The target is a bacterial 8-oxo-dGTP diphosphatase, an enzyme that breaks down an oxidized nucleotide before it can enter DNA.

Target sequence: MGHDDSAAATTRRVHVVAAVIHDGSRLLACRRRRDLSAGGRWEFPGGKVEPGEDAVEALRREIGEELGVDISVGSPLVRSGTVVAATLIDLECRWARLNGPAPTRSSDHDRLRWVDRDELSGFDWCTPDLDAVALLRDGALAPD

Starting nanobody sequence: EVQLVESGGGLVQAGGSLRLSCVASGITVNLDIMAWYRQPPGNERDWVATIYGDRTFYADSVKGRFTVSRDNAKNTLYLQMNSLEPEDTATYYCWDMRKRIWGQGTLVTVSS

Co-folded model of the target and the binder:
């Protein structure tokens, strides 16, 4: 006789922000270092929102830490949930523009690529990024 | 050319409901990638919701209270707003994400 273990109704939730950094029609895509989780997969750069931060503060901080650059953070493109290993990744992708020269290095990524929208389907994206990628591939534009 | 016209705004008491419409006119368009934004008085325009094909996405502040939907036969995008709060007071705009076209806006005022 088996024990019913149906009580796990809630998944741990993490609020993550990511920057769709755009320059004209091109978007900055970043490949995660191979020694990290999901290593070798592509993402828009960002990280977790910390207690006491709003999404804009968090995104500027994460991009500064990872890429060494400053950005102007725009409105959300999309916010969607993806379950990864029993964690709900609540990913908020926001439009962003560089305030200075483009990044050439990243603490978390081993490749940085400026990509056209028709190239997006050729990348092996992290699963949480797929909703943003679909919208971008299908022609979504920044409101600004 | 394509134009977007919102309607259905007005004054409503907190806890009430409104349904906004956004009618696309001009060349027949598929409303595949559309969004609602709102601009509270004296503030910047905020994202509210996106519809992409059969998928819908919501700002955290409206999730569970607002529902976006589409009637392609009428070229109309809808925003059903329930459990309204004074903080929902804003001019609401529909936005065509592919064409970068804004509607003119419809004012929603939620009184306490």
């Amino acid at each position: 006789m088996g024990h019913d273990d149906s009580a796990a109704a809630t998944t741990r939730r993490v609020h993550v922000v990511a920057a769709v950094i755009h320059d004209g029609s091109r978007l900055l895509a970043c490949r995660r270092r191979r020694d990290l989780s999901a290593g070798g997969r592509w993402e828009f750069p960002g990280g977790k929102v910390e207690p006491g931060e709003d999404a804009v503060e968090a995104l500027r901080r994460e991009i500064g830490e990872e890429l060494g650059v400053d950005i102007s953070v725009g409105s959300p493109l999309v916010r969607s949930g993806t379950v990864v290993a029993a964690t709900l990744i609540d990913l908020e992708c926001r439009w962003a523009r560089l305030n200075g020269p483009a990044p050439t290095r990243s603490s978390d990524h081993d490749r940085l690529r400026w990509v056209d929208r028709d190239e997006l389907s050729g990348f092996d994206w992290c699963t949480p990024d797929l909703d943003a990628v679909a919208l971008l591939r299908d022609g979504a534009l920044a409101p600004d | 050319e394509v134009q977007l016209v919102e309607s259905g705004g007005g004054l409503v008491q907190a806890g009430g409901s409104l349904r906004l419409s956004c009618v696309a006119s001009g060349i027949t368009v598929n409303l595949d990638i559309m969004a609602w934004y709102r601009q509270p008085p004296g503030n910047e325009r905020d994202w509210v919701a996106t519809i992409y094909g059969d998928r819908t996405f919501y700002a955290d502040s409206v999730k569970g209270r607002f529902t976006v939907s589409r009637d392609n036969a009428k070229n109309t995008l809808y925003l059903q707003m329930n459990s309204l709060e004074p903080e929902d007071t804003a001019t609401y705009y529909c936005w065509d994400m592919r064409k970068r076209i804004w509607g003119q806006g419809t004012l929603v005022t939620v009184s306490s």

The site on the target comprises a mostly strand segment from S75 to S80, a helix bearing D131, A134, L135 and D138, and the terminal loop from G139 to D144. Numbering runs sequentially along each chain and follows no antibody scheme. All structures and binding effects here come from computation, not measurement.

## Trial 1: M97Q

The CDR3 replacement M97Q is expected to reduce affinity sharply. Binder M97 rests against target A140 and forms a backbone-to-backbone hydrogen bond with L141. Polar glutamine may suit this greasy spot poorly, but the variant cannot be placed reliably, so its contacts are unknown.

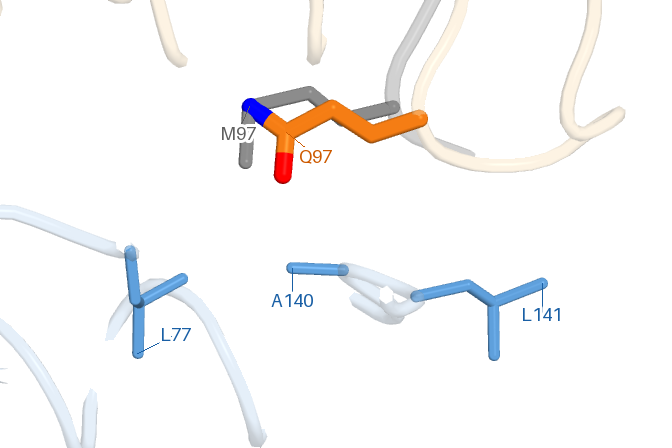
M97Q is shown with the old side chain in gray, the new one in orange, and target L77, A140 and L141 in blue. Here and below, any dashes link polar atoms that lie close in one sampled model; the text counts only contacts that most of the models share.

## Trial 2: Y58V

In CDR2, Y58V is expected to reduce affinity greatly. Tyrosine only grazes target R79, and valine makes no lasting contact. Elsewhere, binder Y37 trades its hydrogen bond to target S75 for packing, and binder D60 gains a salt bridge to R79. These changes do not explain so large a loss.

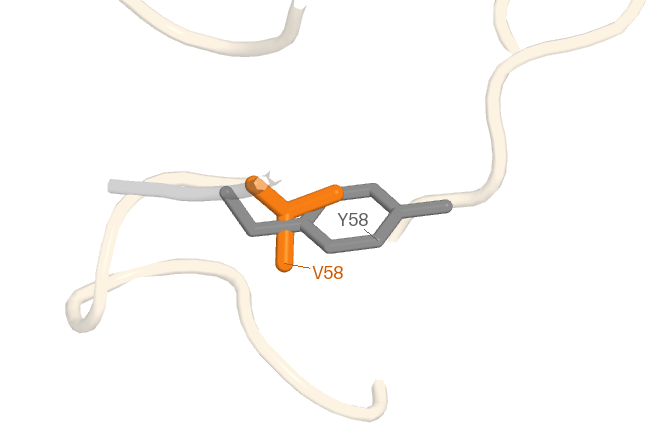
Y58V is shown with no target residue near enough to draw.

## Trial 3: M97V

M97V is expected to reduce affinity by a wide margin. Valine keeps methionine's contacts with target A140 and L141, but two other hydrogen bonds disappear: binder Y37 to target S75, and binder R98 to the backbone of target D138. A side chain branched so near the backbone may disturb how CDR3 sits.

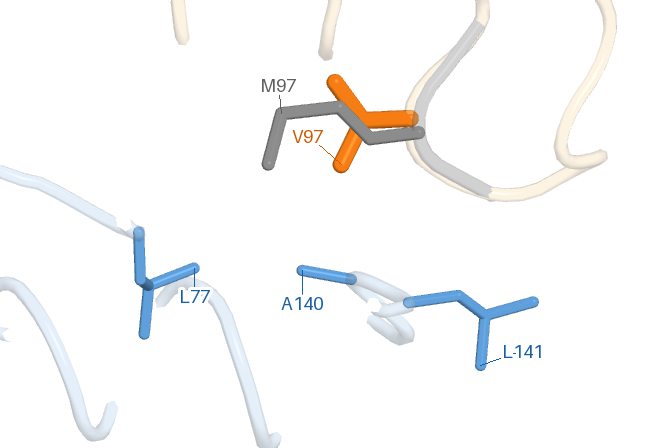
M97V is shown beside target L77, A140 and L141.

## Trial 4: F57V

Making F57V in CDR2 is expected to reduce affinity severely. Phenylalanine lies against target V78, S80 and D131, spanning strand and helix. Valine is probably too short to do this, though the variant yields no dependable structure. The starting nanobody remains the best design so far.

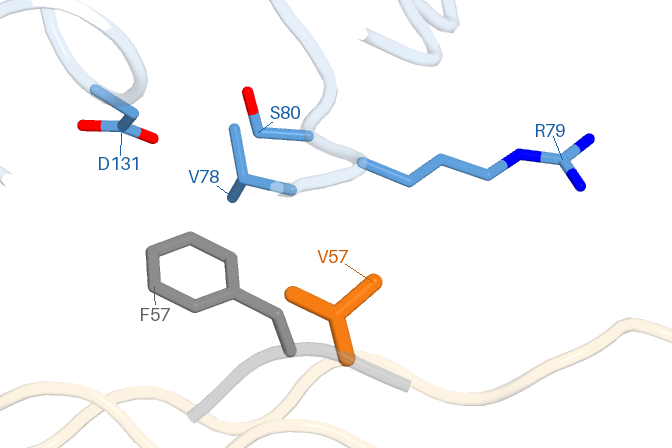
F57V is shown with target V78, R79, S80 and D131.

## Trial 5: W95V

The CDR3 replacement W95V is expected to enhance affinity, and it is carried forward. Tryptophan touches target P143, whereas valine has no persistent target contact. Binder R100 now meets P143 and binder I33 reaches target L135, although binder M97 leaves target A140 and binder D32 approaches the similarly charged target D138. Removing the bulky ring may let the surrounding residues settle more favorably.

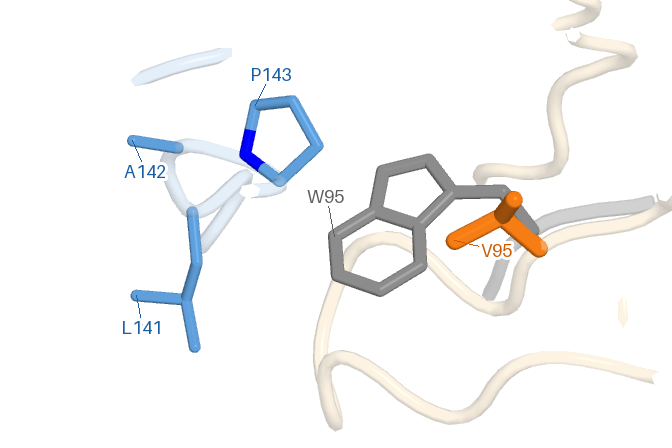
W95V is shown near target L141, A142 and P143.

## Trial 6: I33A

Added to the W95V design, I33A in CDR1 is expected to reduce affinity greatly. Isoleucine now nestles among target L135, D138 and A140, where the helix meets the loop. No trustworthy arrangement emerges with alanine, whose single methyl group probably leaves this space underfilled.

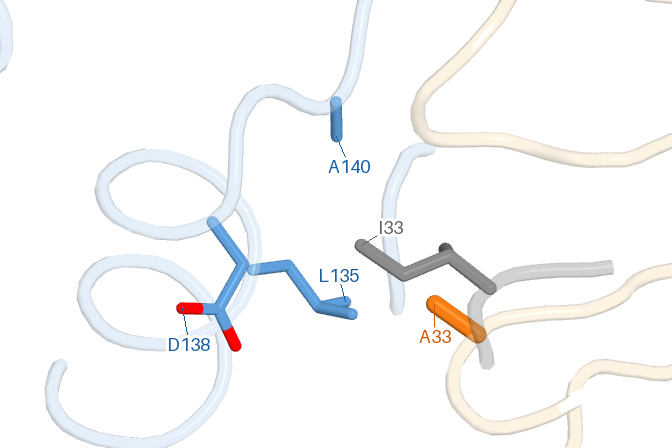
I33A is shown with target L135, D138 and A140.

## Trial 7: I33L

With I33L, affinity is expected to stay about the same, so isoleucine is retained. Leucine still touches target L135 and A140 but leaves D138. Binder D60 gains a salt bridge to target R13, while binder Y52 loses its hydrogen bond to the backbone of target A134. Together with I33A, this suggests that hydrophobic bulk matters more here than exact shape.

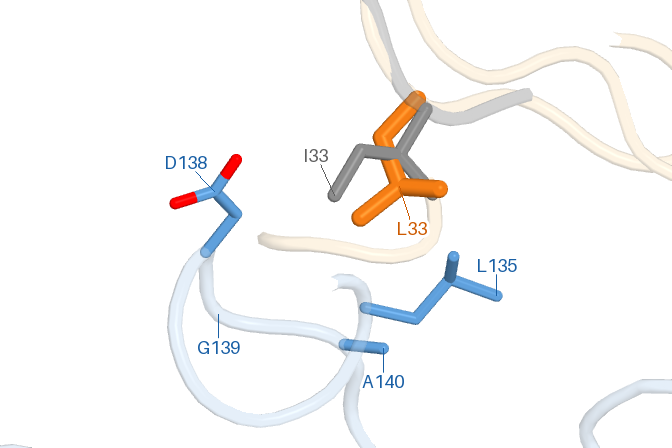
I33L is shown beside target L135, D138, G139 and A140.

## Trial 8: Y52D

Y52D, in CDR2, is expected to reduce affinity sharply. Tyrosine covers target A134, L135 and D138, and hydrogen bonds to both D138 and the A134 backbone. The variant's placement is uncertain, but aspartate would remove the ring and bring a negative charge toward D138, both plausible costs.

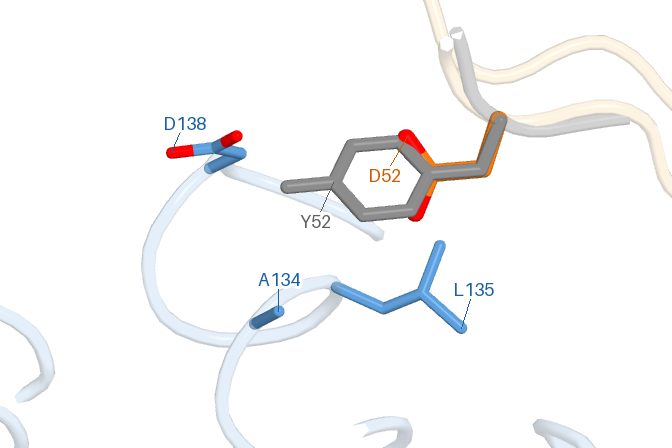
Y52D is shown with target A134, L135 and D138, with the variant overlaid on the earlier design's pose.

## Trial 9: M97H

Back in CDR3, M97H is expected to reduce affinity. Histidine preserves the backbone pairing with target L141, adds another hydrogen bond to that backbone and touches P143. Binder R45 also gains a salt bridge to target D144. At the helix, however, binder I33 leaves target D138 and binder Y52 loses its bond to target A134. These losses may outweigh the gains along the loop, and methionine stays.

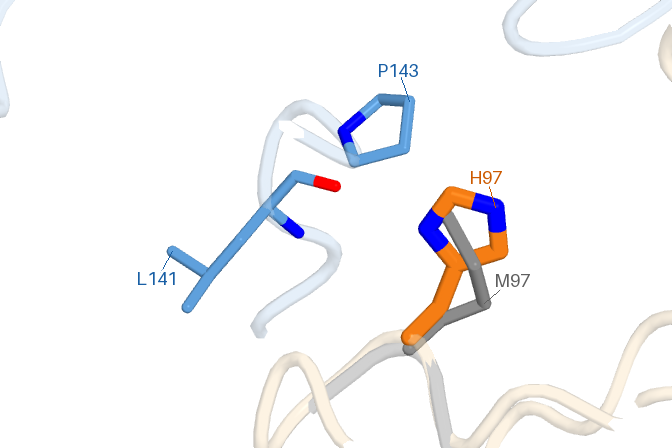
M97H is shown next to target L141 and P143.

## Trial 10: Y52H

Y52H is expected to enhance affinity, and it joins W95V in the best design so far. Like tyrosine, histidine lies against target A134, L135 and D138 and hydrogen bonds to D138, though it lacks the bond to the A134 backbone. The contacts alone do not explain the gain. Perhaps the smaller ring fits the helix more comfortably while still offering the carboxylate a partner.

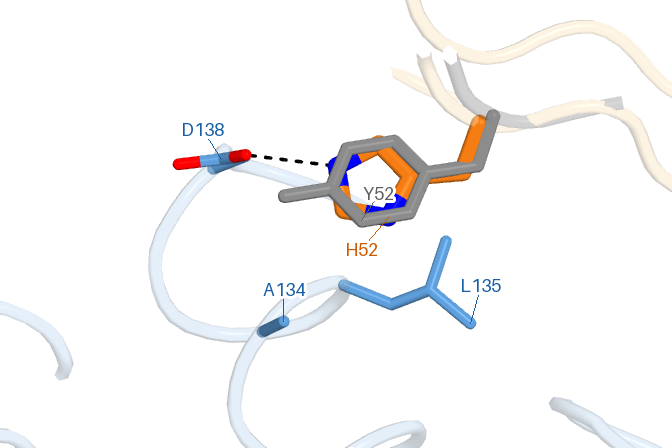
Y52H is shown with target A134, L135 and D138.

## Trial 11: F57L

On the design carrying W95V and Y52H, F57L is expected to reduce affinity greatly. Leucine keeps contact with target D131 and picks up L135, but gives up V78 and S80 on the strand. Binder Y37 also loses its hydrogen bond to target S75 and its contact with P143, bonding instead to the P76 backbone. As with F57V, an aliphatic side chain seems a poor substitute for the broad ring.

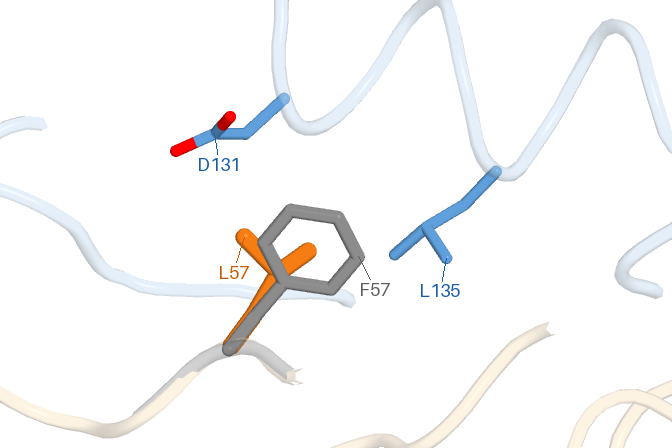
F57L is shown with target D131 and L135, with the old binder overlaid on the new pose.

## Trial 12: H52V

The replacement H52V is expected to reduce affinity steeply. Of histidine's three partners on the target helix, valine reaches only L135, and its side chain cannot hydrogen bond to D138. Binder I33 also loses target L135 and A140, suggesting that position 52 helps to seat its neighbor.

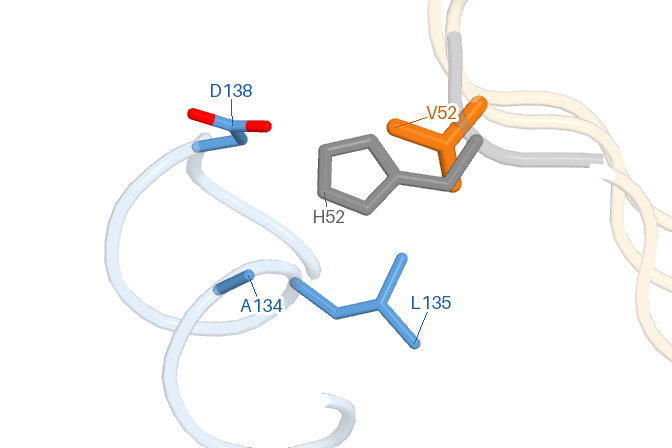
H52V is shown beside target A134, L135 and D138.

## Trial 13: H52I

At the same position, H52I is expected to reduce affinity severely. Histidine offers a flat ring and a hydrogen bond to target D138, and isoleucine can supply neither. No reliable complex is predicted, but the result suggests that hydrophobic bulk alone is insufficient here.

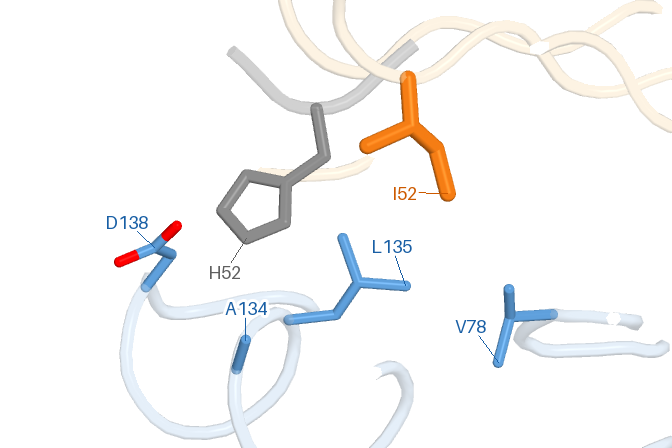
H52I is shown with target V78, A134, L135 and D138.

## Trial 14: R55Y

In CDR2, R55Y is expected to reduce affinity by a large amount. Arginine forms a salt bridge with target D131, which neutral tyrosine cannot reproduce. Tyrosine instead touches target L88 as the nanobody shifts position. Binder Y37 loses its hydrogen bond to target S75, and binder H52 leaves target A134. The charge pair therefore appears to help fix the binder's orientation.

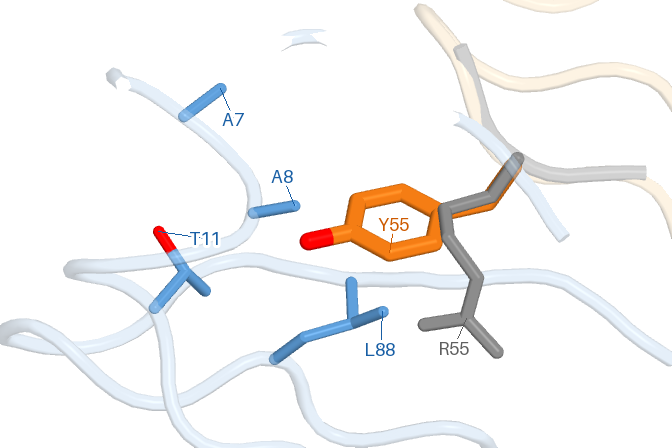
R55Y is shown with target A7, A8, T11 and L88, with the old binder overlaid on the new pose.

## Trial 15: Y58G

Y58G is expected to leave affinity essentially unchanged and is not adopted. Tyrosine's glancing contact with target R79 disappears, and glycine makes no stable contact of its own. In this design, the side chain seems to contribute little.

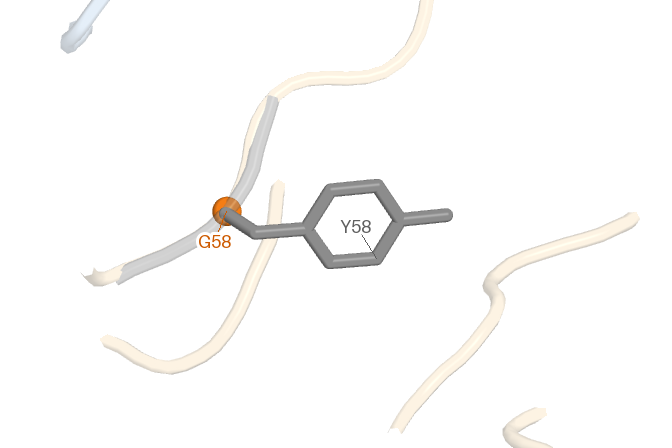
Y58G is shown with no target residue close enough to appear.

## Trial 16: Y58L

Little change in affinity is expected from Y58L, so tyrosine stays. Leucine, like tyrosine, just brushes target R79. Binder T50 gains a hydrogen bond to the backbone of target L77 and a contact with L135, while binder I33 loses target A140. Since glycine and leucine are tolerated, the Y58V result may reflect valine's shape or the earlier design in which it is tested.

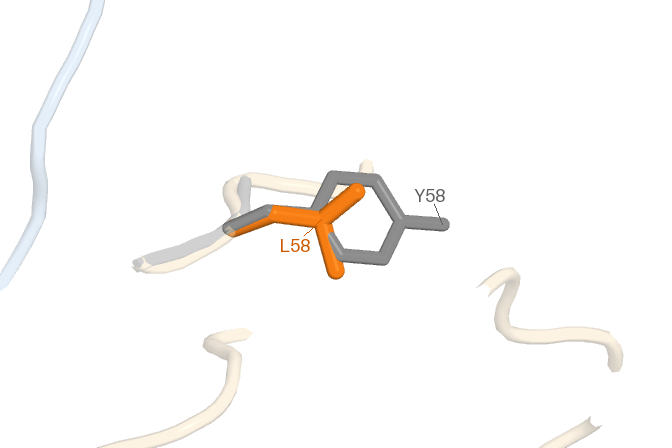
Y58L is shown without target residues, as none lies close enough.

## The resulting design

The best design overall carries W95V and Y52H. Together they are expected to enhance affinity greatly over the starting nanobody, and the interface is predicted with confidence.

Final sequence: EVQLVESGGGLVQAGGSLRLSCVASGITVNLDIMAWYRQPPGNERDWVATIHGDRTFYADSVKGRFTVSRDNAKNTLYLQMNSLEPEDTATYYCVDMRKRIWGQGTLVTVSS

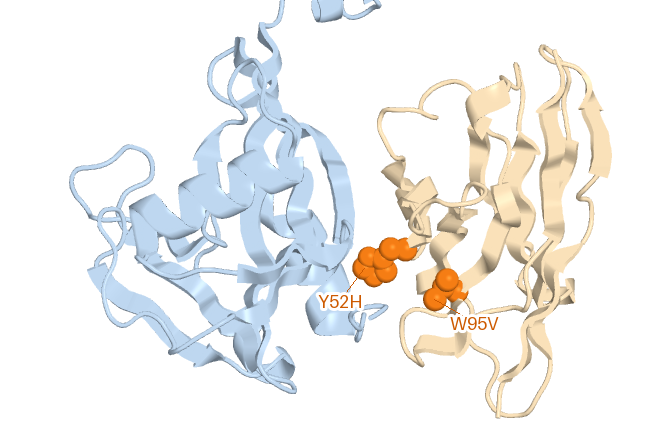
The final complex is shown with the target in pale blue, the binder in pale orange, and the side chains from Y52H and W95V as orange spheres.

## What this target wants from a binder

The predictions favor a binder that fits the target helix closely while reaching across to the strand. Binder position 33 needs a substantial hydrophobic side chain, isoleucine or leucine, against target L135 and A140. Position 52 does best with a ring that can hydrogen bond to target D138, with histidine ahead of tyrosine. Arginine at 55 pairs with target D131, and phenylalanine at 57 connects that residue with V78 and S80.

Along the target's terminal loop, binder M97, R98 and R100 make hydrogen bonds to the backbone from D138 to A142. Methionine is preferred among the residues tried at 97, and valine is favored over bulky tryptophan at 95. Binder framework residues Y37, W47 and W102 complete the modelled interface, though no trial tests them directly.

The predictions argue against shrinking 33 to alanine, placing an acidic or aliphatic residue at 52, giving up the charge at 55 or the ring at 57, and using glutamine, valine or histidine at 97. Position 58 offers no predicted gain among the residues tried, and valine there is a risk.